Target, an HTH-type transcriptional regulator from Bacillales: MKREGIGELDLELTPRMQLQRRMIDAIAQTMDLYGANYSFGQLYGIMFFEDRPMTLEEMKHMMSMSKSNMSYGVRSLISSGMVTKLTEKQDRKDLYMAETDFFRAFRSFFTMKLQREIDVMNEALEHVLPGLQELLEEAELSEDERERCLIDYAKIQHAVEFYQSLQQFVDELRVGDILPYKGGA

Starting nanobody, numbered sequentially along the chain: QVQLVESGGGSVQPGESLRLSCQASGRGYRILRIAWYRQAPGKQRELVARITVYGIKNYGDSAWGRFTISRDNTRNTVYLQMTSLNVEDTAVYYCNGIAAPLSNPANIDEYWGRGTQVTVSS

A model of the two together, with the target as the first chain:
């Protein structure tokens, strides 16, 4: 059926938008796999294809979300570098825009997630490793318990080495020297 | 301005089905979301279902499992397919729209249709 008049109401989910919806759902599913909220991934995906400055109110209605969930979702996406709050405003309302370069967007997202893992693990290791050393230095430790502590100590030292290597990888990823498709081998 | 026109209301027997239509018009506007609300005599208006411009759907408690909201990909029309109707579904059903001018997407406003009567009686 033909649409009436120039500038007619834009409610139609065109074949192009149906294809967009498939990608939006895939982006959301991928981000959910890496621990982001599925709806916040949908929001990023919608903003990615809208490819323009948007207000919170606009996004809220497109997502059918509460005001509080929308504000939290946008802040989460900003903290991961996938969305930017613009300095300009429209009618005194803040404007937001998605990062549309996947290399930049997902580099920021992955470095944030991996850095959080490193921080959590390092805090635990900083407690456990000295604790095992103190036990190994106790005179009353039985030989069976001493042997188990040595085995645990070796496991913990292995973990320290891994997270040191992971930190180096994240540092190199953060500066943009390493990506699956970014050049410089 | 945006206009919302409901149609498809009528009288049916319990257990039957009915499909409501909401036709949206409004040069120079983008609809962000369409919803169906209903109001039974002596009761407050309640959400039945809604669908966003990206096809994200939500249903009210009374509609869950029995009603389906959809839209025509070739028209500015949103449908509410109602099945397994019972006497408690008797109400005036209203189309509701959230829209903004294409020239100023930040200027969001709310629009209501006049309503269509649905009567379920044995």
């Amino acid at each position: 059926m033909k649409r009436e008049g120039i500038g007619e109401l834009d409610l139609e989910l065109t074949p192009r938008m149906q294809l967009q919806r498939r990608m939006i759902d895939a982006i959301a599913q991928t981000m959910d796999l890496y621990g982001a909220n599925y709806s916040f991934g949908q929001l990023y995906g919608i903003m990615f294809f809208e490819d323009r400055p948007m207000t919170l109110e606009e996004m809220k209605h497109m997502m059918s979300m509460s005001k509080s969930n929308m504000s939290y979702g946008v802040r989460s996406l900003i903290s991961s570098g996938m969305v930017t709050k613009l300095t300009e405003k429209q009618d005194r309302k803040d404007l937001y825009m998605a990062e549309t370069d996947f290399f930049r967007a997902f580099r920021s997202f992955f470095t944030m997630k991996l850095q959080r893992e490193i921080d959590v693990m390092n805090e635990a290791l900083e407690h456990v490793l000295p604790g095992l050393q103190e036990l190994l230095e106790e005179a009353e430790l039985s030989e069976d318990e001493r042997e188990r502590c040595l085995i645990d100590y070796a496991k913990i030292q292995h973990a320290v080495e891994f997270y040191q290597s992971l930190q180096q990888f994240v540092d190199e990823l953060r500066v943009g020297d390493i990506l699956p498709y970014k050049g410089g081998a | 301005q945006v206009q919302l026109v409901e149609s498809g209301g009528g009288s049916v027997q319990p257990g039957e089905s009915l499909r409501l239509s909401c036709q949206a018009s409004g040069r120079g506007y983008r609809i962000l979301r369409i919803a169906w609300y209903r109001q039974a005599p002596g009761k407050q208006r309640e959400l039945v279902a809604r669908i966003t411009v990206y096809g994200i759907k939500n249903y009210g408690d009374s509609a869950w499992g029995r009603f389906t909201i959809s839209r025509d990909n070739t028209r500015n029309t949103v449908y509410l397919q109602m099945t397994s109707l019972n006497v408690e579904d008797t109400a005036v059903y209203y189309c509701n729209g959230i829209a903004a001018p294409l020239s100023n997407p930040a200027n969001i406003d709310e629009y209501w249709g006049r309503g269509t009567q649905v009567t379920v009686s044995s």

All structures and binding outcomes here are computer predictions, not measurements.

Carrying Y54K and N58H, both in CDR2, the modelled complex appeared less stable than that of the incumbent, the best design so far. The binder's Tyr54 had lain among target Met17, Ile24, Ile46 and Met62 and hydrogen-bonded to Glu50, while its Asn58 bonded to target Ser64. The variant could not be placed reliably. Lysine may suit that largely hydrophobic pocket poorly, but the two changes could not be separated.

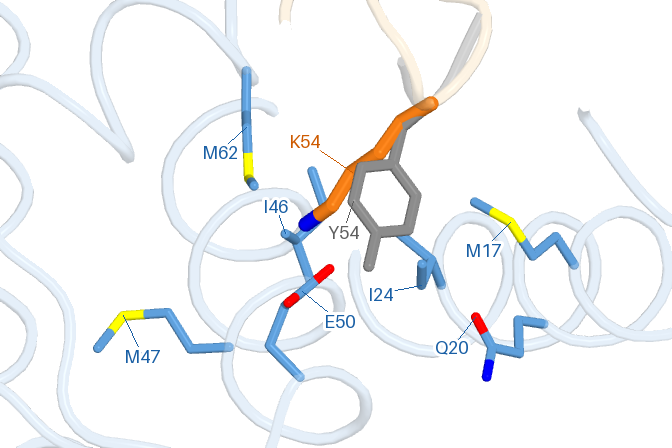
Y54K laid onto the earlier pose near target Met17, Ile24, Ile46, Glu50 and Met62, with the old side chain gray, the new one orange and target residues blue. Here and below, any dashes link polar atoms that lie close in one sampled model; the text goes by what most predictions agree on, which may be fewer bonds.

The binder with I56V in CDR2 and N104H in CDR3 was a weaker predicted hit than the incumbent. Ile56 had rested against target Met63, and Asn104 had hydrogen-bonded to target Gln90 and Asp91. No dependable pose emerged. Valine's shorter reach or histidine's different bonding geometry could have been responsible.

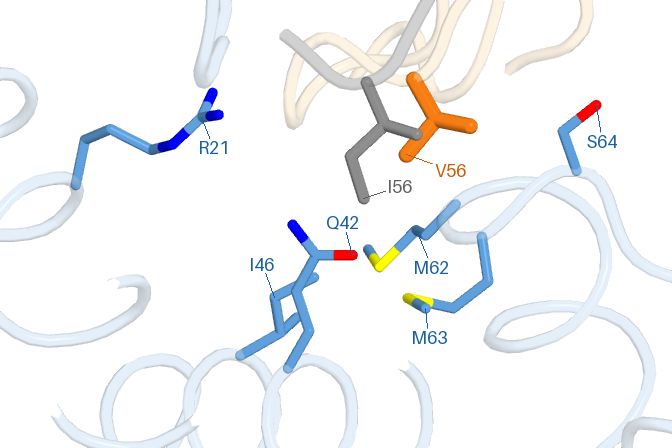
I56V near target Gln42, Met62 and Met63.

Per the model, I108H in CDR3 probably left recognition of the target intact. Ile108 had sat against a target helix at Glu57, Glu58 and His61. Histidine touched only His61 but hydrogen-bonded to it, and a few contacts elsewhere disappeared. The new bond may have offset those losses. The incumbent was retained.

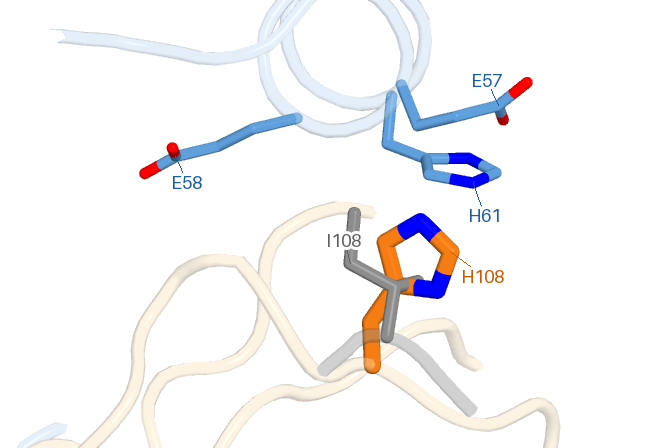
I108H beside target Glu57, Glu58 and His61.

When R27N in CDR1 and G55P in CDR2 were introduced, predicted binding declined. Arg27 had touched target Gly7, and the backbone of Gly55 had hydrogen-bonded to target Arg21. The variant's position was uncertain. Proline might have constrained the loop next to Tyr54, though a cost from removing the arginine could not be excluded.

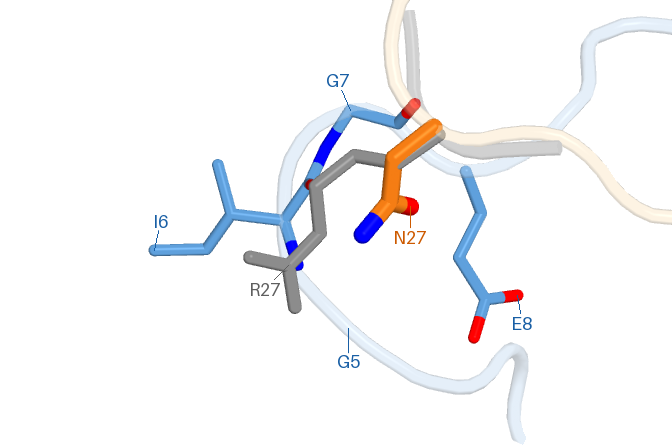
R27N laid onto the earlier pose near target Ile6, Gly7 and Glu8.

The Y54W variant gained predicted affinity. Tryptophan kept tyrosine's contacts with target Met17, Ile24, Ile46, Glu50 and Met62, including the hydrogen bond to Glu50 and the backbone bond to Arg21, and also reached Gln20. The binder shifted, and CDR1 gave up contacts with target Gly7, Leu9 and Asp10. The larger indole probably filled this helical pocket more completely while still offering a hydrogen-bond donor. This variant became the incumbent.

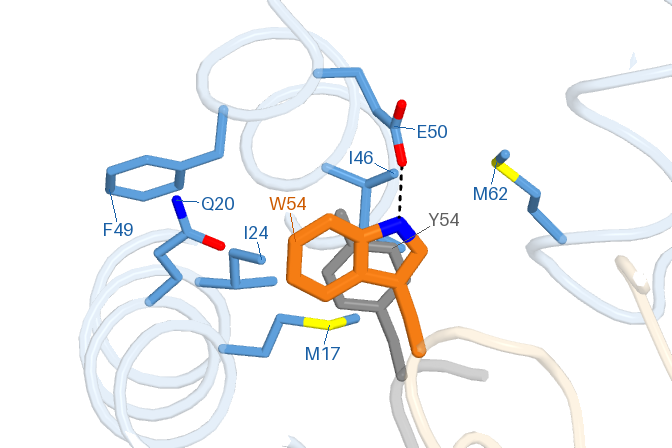
Y54W among target Met17, Gln20, Ile24, Ile46, Glu50 and Met62.

With K57I in CDR2, computed binding stayed put. Lys57 had only grazed target Arg3, Glu4 and Asp10, and isoleucine found no lasting partner as the pose moved. In this design the lysine apparently contributed little. The change was not kept.

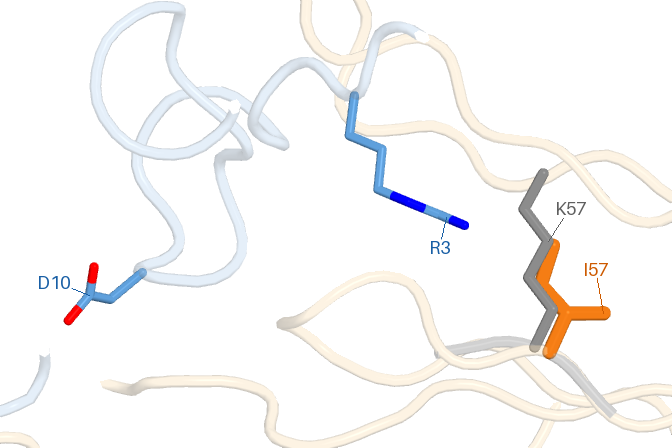
K57I near target Arg3 and Asp10.

Carrying R30S and L32G in CDR1, the modelled complex appeared far less stable than the incumbent's. Arg30 had formed a salt bridge with target Glu50, despite the nearby positive charge of target Arg52, and Leu32 had leaned on target Glu58 and His61. The model found no convincing placement. Losing the charge pair, the leucine's bulk or both could explain the drop.

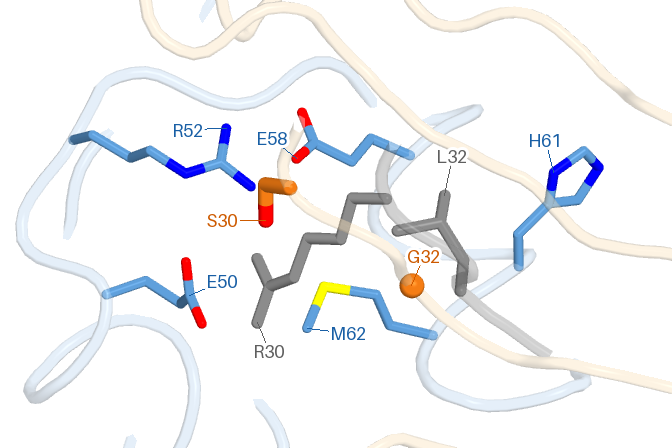
R30S and L32G near target Glu50, Arg52, Glu58 and His61.

The binder with G55N and N58D was a stronger predicted hit. Gly55 by then only brushed the target, whereas Asn55 hydrogen-bonded to target Asp10 and Glu12 and touched Leu13. Asp58 preserved asparagine's bond to target Ser64, contacted Met1 and formed a salt bridge with Arg3. Neighbouring binder residues joined in: Ile56 met Arg3, Lys57 paired with Glu12, and Tyr59 bonded to Glu4. Together the changes seemed to secure CDR2 against the target's N-terminal stretch, and both were carried forward.

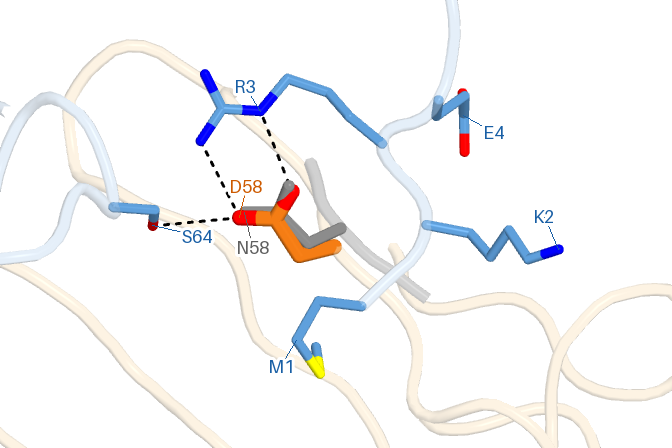
N58D near target Met1, Arg3 and Ser64.

Per the model, I56Y with I98Q probably impaired recognition severely. Ile56 had contacted target Arg3 and Met63, and Ile98 in CDR3 had rested on target His61. No trustworthy pose was obtained. Tyrosine may have crowded its site, or glutamine may have weakened a nonpolar contact, and the pairing left this unresolved.

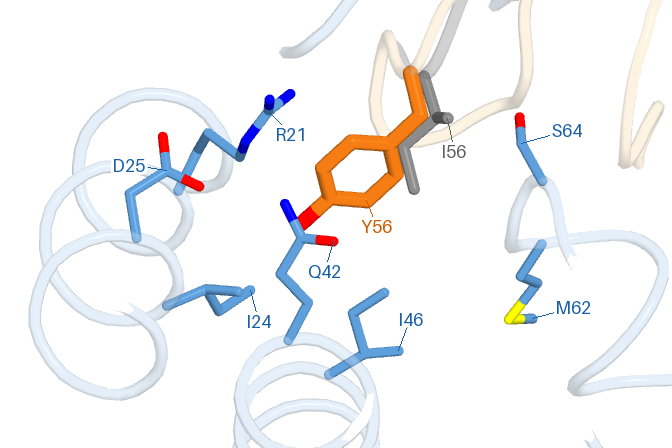
I56Y near target Arg21, Gln42, Ile46 and Met62.

When the reversion W54Y was introduced, predicted binding declined sharply. Tyrosine retained the bonds to target Arg21 and Glu50 and the hydrophobic partners, losing only Gln20. That small difference in contacts hardly explained so large a fall, but the result again suggested that tryptophan filled the pocket better.

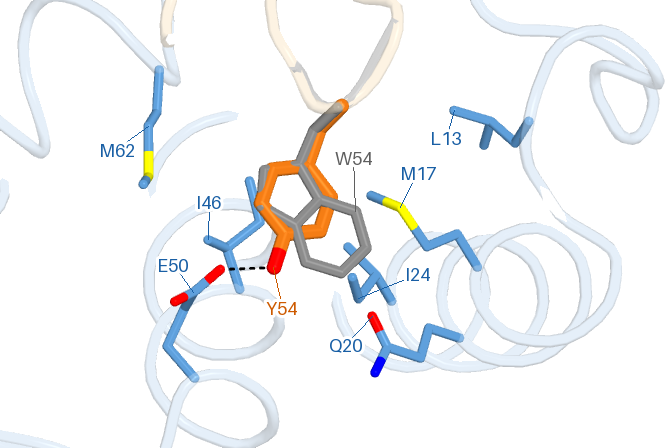
W54Y among target Met17, Gln20, Ile24, Ile46, Glu50 and Met62.

The D58F variant lost much of its predicted affinity. Phenylalanine gave up the salt bridge to target Arg3, the contact with Met1 and the hydrogen bond to Ser64, which it now merely skimmed. The binder moved, separating its Leu47 from Met1 and breaking the bonds from its Asn55 to target Asp10 and Glu12. A small hydrogen-bond acceptor at position 58 therefore seemed to help hold the surrounding interface in place.

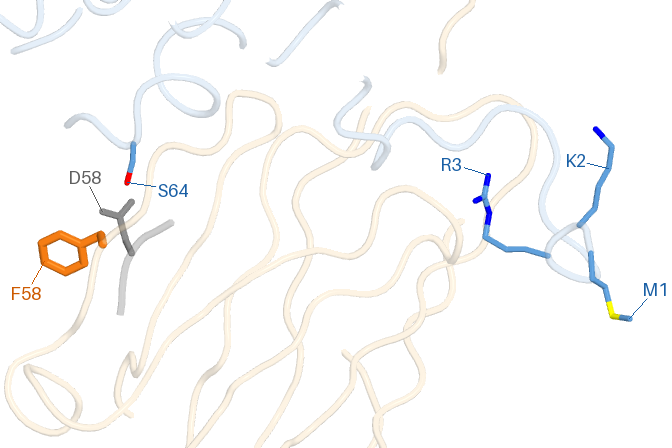
D58F near target Met1, Arg3 and Ser64.

With Y59Q in CDR2 and A106H in CDR3, computed binding went down. Tyr59 had hydrogen-bonded to target Glu4 and, backbone to backbone, to Lys2, while glutamine held no consistent contact. His106 stayed against target Gln90 and bonded to Glu58, but lacked alanine's backbone bond to Lys93. In the shifted pose, the binder's Ile31 and Arg71 gained contacts at target Leu9 and Leu11, while its Leu32, Leu47 and Arg50 each lost a contact. The losses apparently outweighed the gains, with neither change singled out.

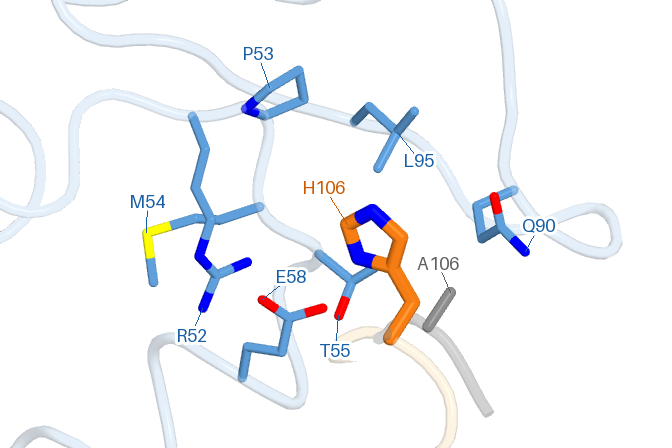
A106H near target Thr55, Glu58 and Gln90.

Carrying I108Y, the modelled complex appeared far less stable than the incumbent's. Tyrosine still touched target Glu57 and His61 but not Glu58. The binder's Leu32 also left Glu58, and its Asn104 and Ala106 lost their bonds to target Asp91 and Lys93. Since histidine had been tolerated here in an earlier design, the trouble was probably the longer side chain displacing CDR3, rather than a ring as such.

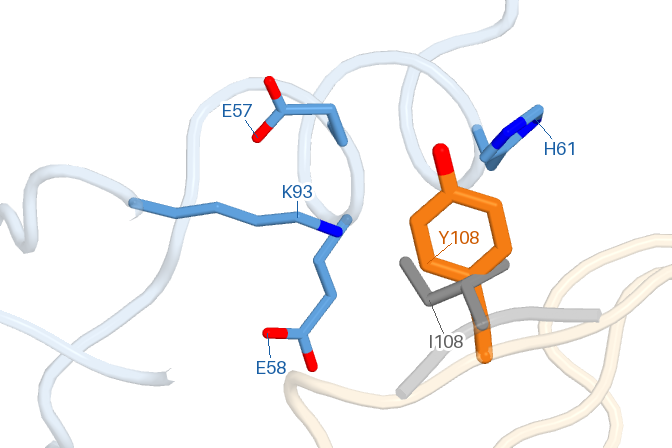
I108Y near target Glu57, Glu58, His61 and Lys93.

The binder with I56L was a weaker predicted hit. Leucine kept the contact with target Met63 but exchanged Arg3 for Gln42. The two side chains are alike in size and hydrophobicity, so the result pointed to shape, with isoleucine's branching perhaps fitting better between Arg3 and Met63.

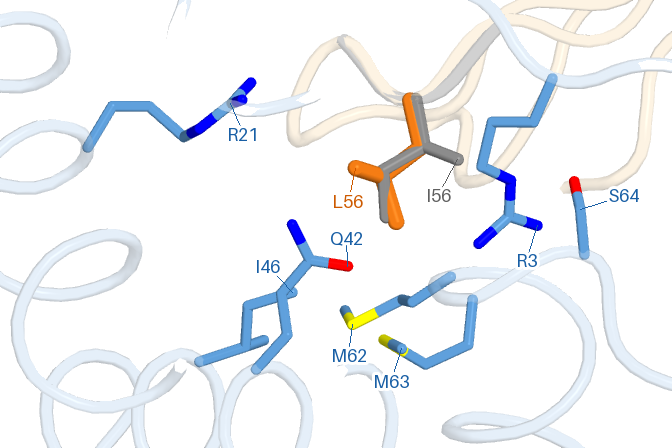
I56L near target Arg3, Gln42 and Met63.

Per the model, N55V probably enhanced recognition. Valine gave up asparagine's hydrogen bonds to target Asp10 and Glu12, settled against Leu9, Glu12 and Leu13, and made a backbone bond to Arg21. The binder's framework residue Asn73 traded its bond to the Glu12 backbone for one to the Leu11 backbone. A compact nonpolar group between the target leucines was apparently worth more than the polar bonds it replaced. This variant became the incumbent.

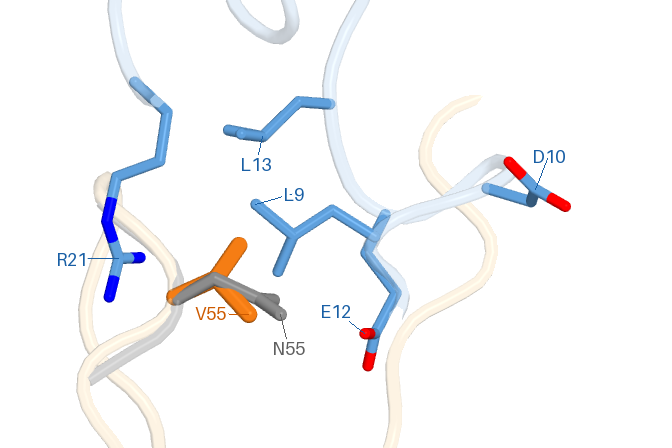
N55V near target Leu9, Glu12, Leu13 and Arg21.

When K57E and N104F were introduced, predicted binding declined steeply. Lys57 now formed salt bridges with target Glu4 and Glu12 and a backbone bond with Glu4, while Asn104 still bonded to target Gln90 and Asp91. The variant had no well-defined pose. Glutamate would be expected to repel those acids, and phenylalanine cannot make asparagine's side-chain bonds, so either could have contributed. The earlier indifference to K57I came before the lysine had these salt bridges.

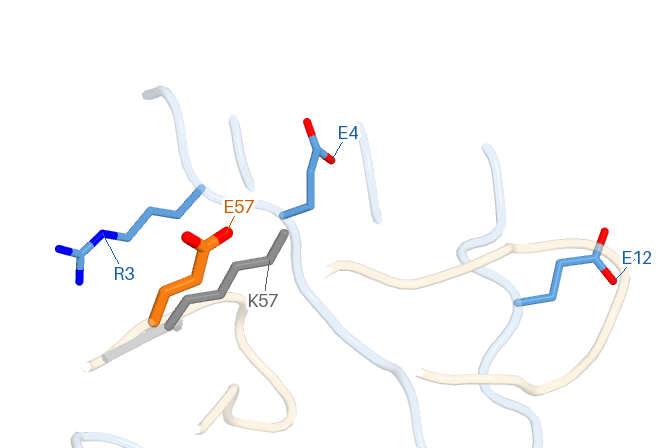
K57E near target Arg3, Glu4 and Glu12.

The best design overall carried Y54W, G55V and N58D. Its predicted binding was far better than that of the start, although the modelled interface was only moderately certain.

Final sequence: QVQLVESGGGSVQPGESLRLSCQASGRGYRILRIAWYRQAPGKQRELVARITVWVIKDYGDSAWGRFTISRDNTRNTVYLQMTSLNVEDTAVYYCNGIAAPLSNPANIDEYWGRGTQVTVSS

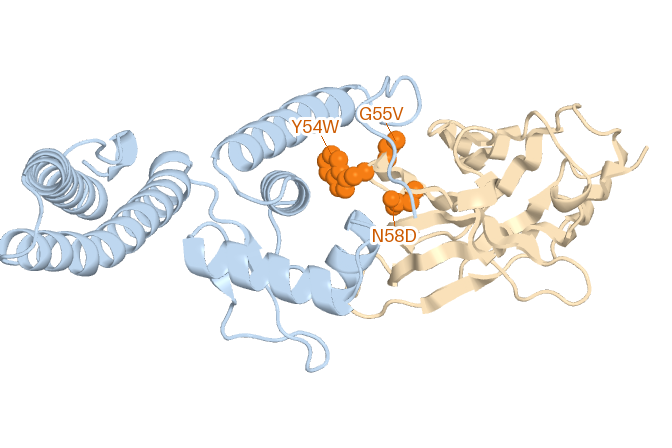
The whole final complex, with the target pale blue, the binder pale orange and side chains that differ from the start as orange spheres.

The predictions favored an interface carried by CDR2. Binder position 54 did best with tryptophan, a large aromatic able to fill the pocket at target Met17, Gln20, Ile24 and Ile46 while bonding to Glu50. Position 55 favored a small hydrophobic side chain against target Leu9 and Leu13, and position 56 favored isoleucine beside Arg3 and Met63. Aspartate at 58 suited target Arg3 and Ser64. Lys57 and Tyr59 completed the hold on the target's N-terminal stretch, though the evidence for needing them was less direct.

Around that core, the favored design kept Arg30 opposite target Glu50, the aliphatic Leu32, Ile98 and Ile108 against the helix bearing His61, and Asn104 and Ala106 at the loop from Gln90 to Lys93. Of these binder positions, only 108 was tested alone. The predictions argued most clearly against tyrosine in place of Trp54, leucine at 56, phenylalanine at 58 and tyrosine at 108. More tentatively, since the evidence came from paired changes, they discouraged lysine at 54, proline at 55, an acid at 57, rings at 104 and shrinking the side chains at 30 and 32.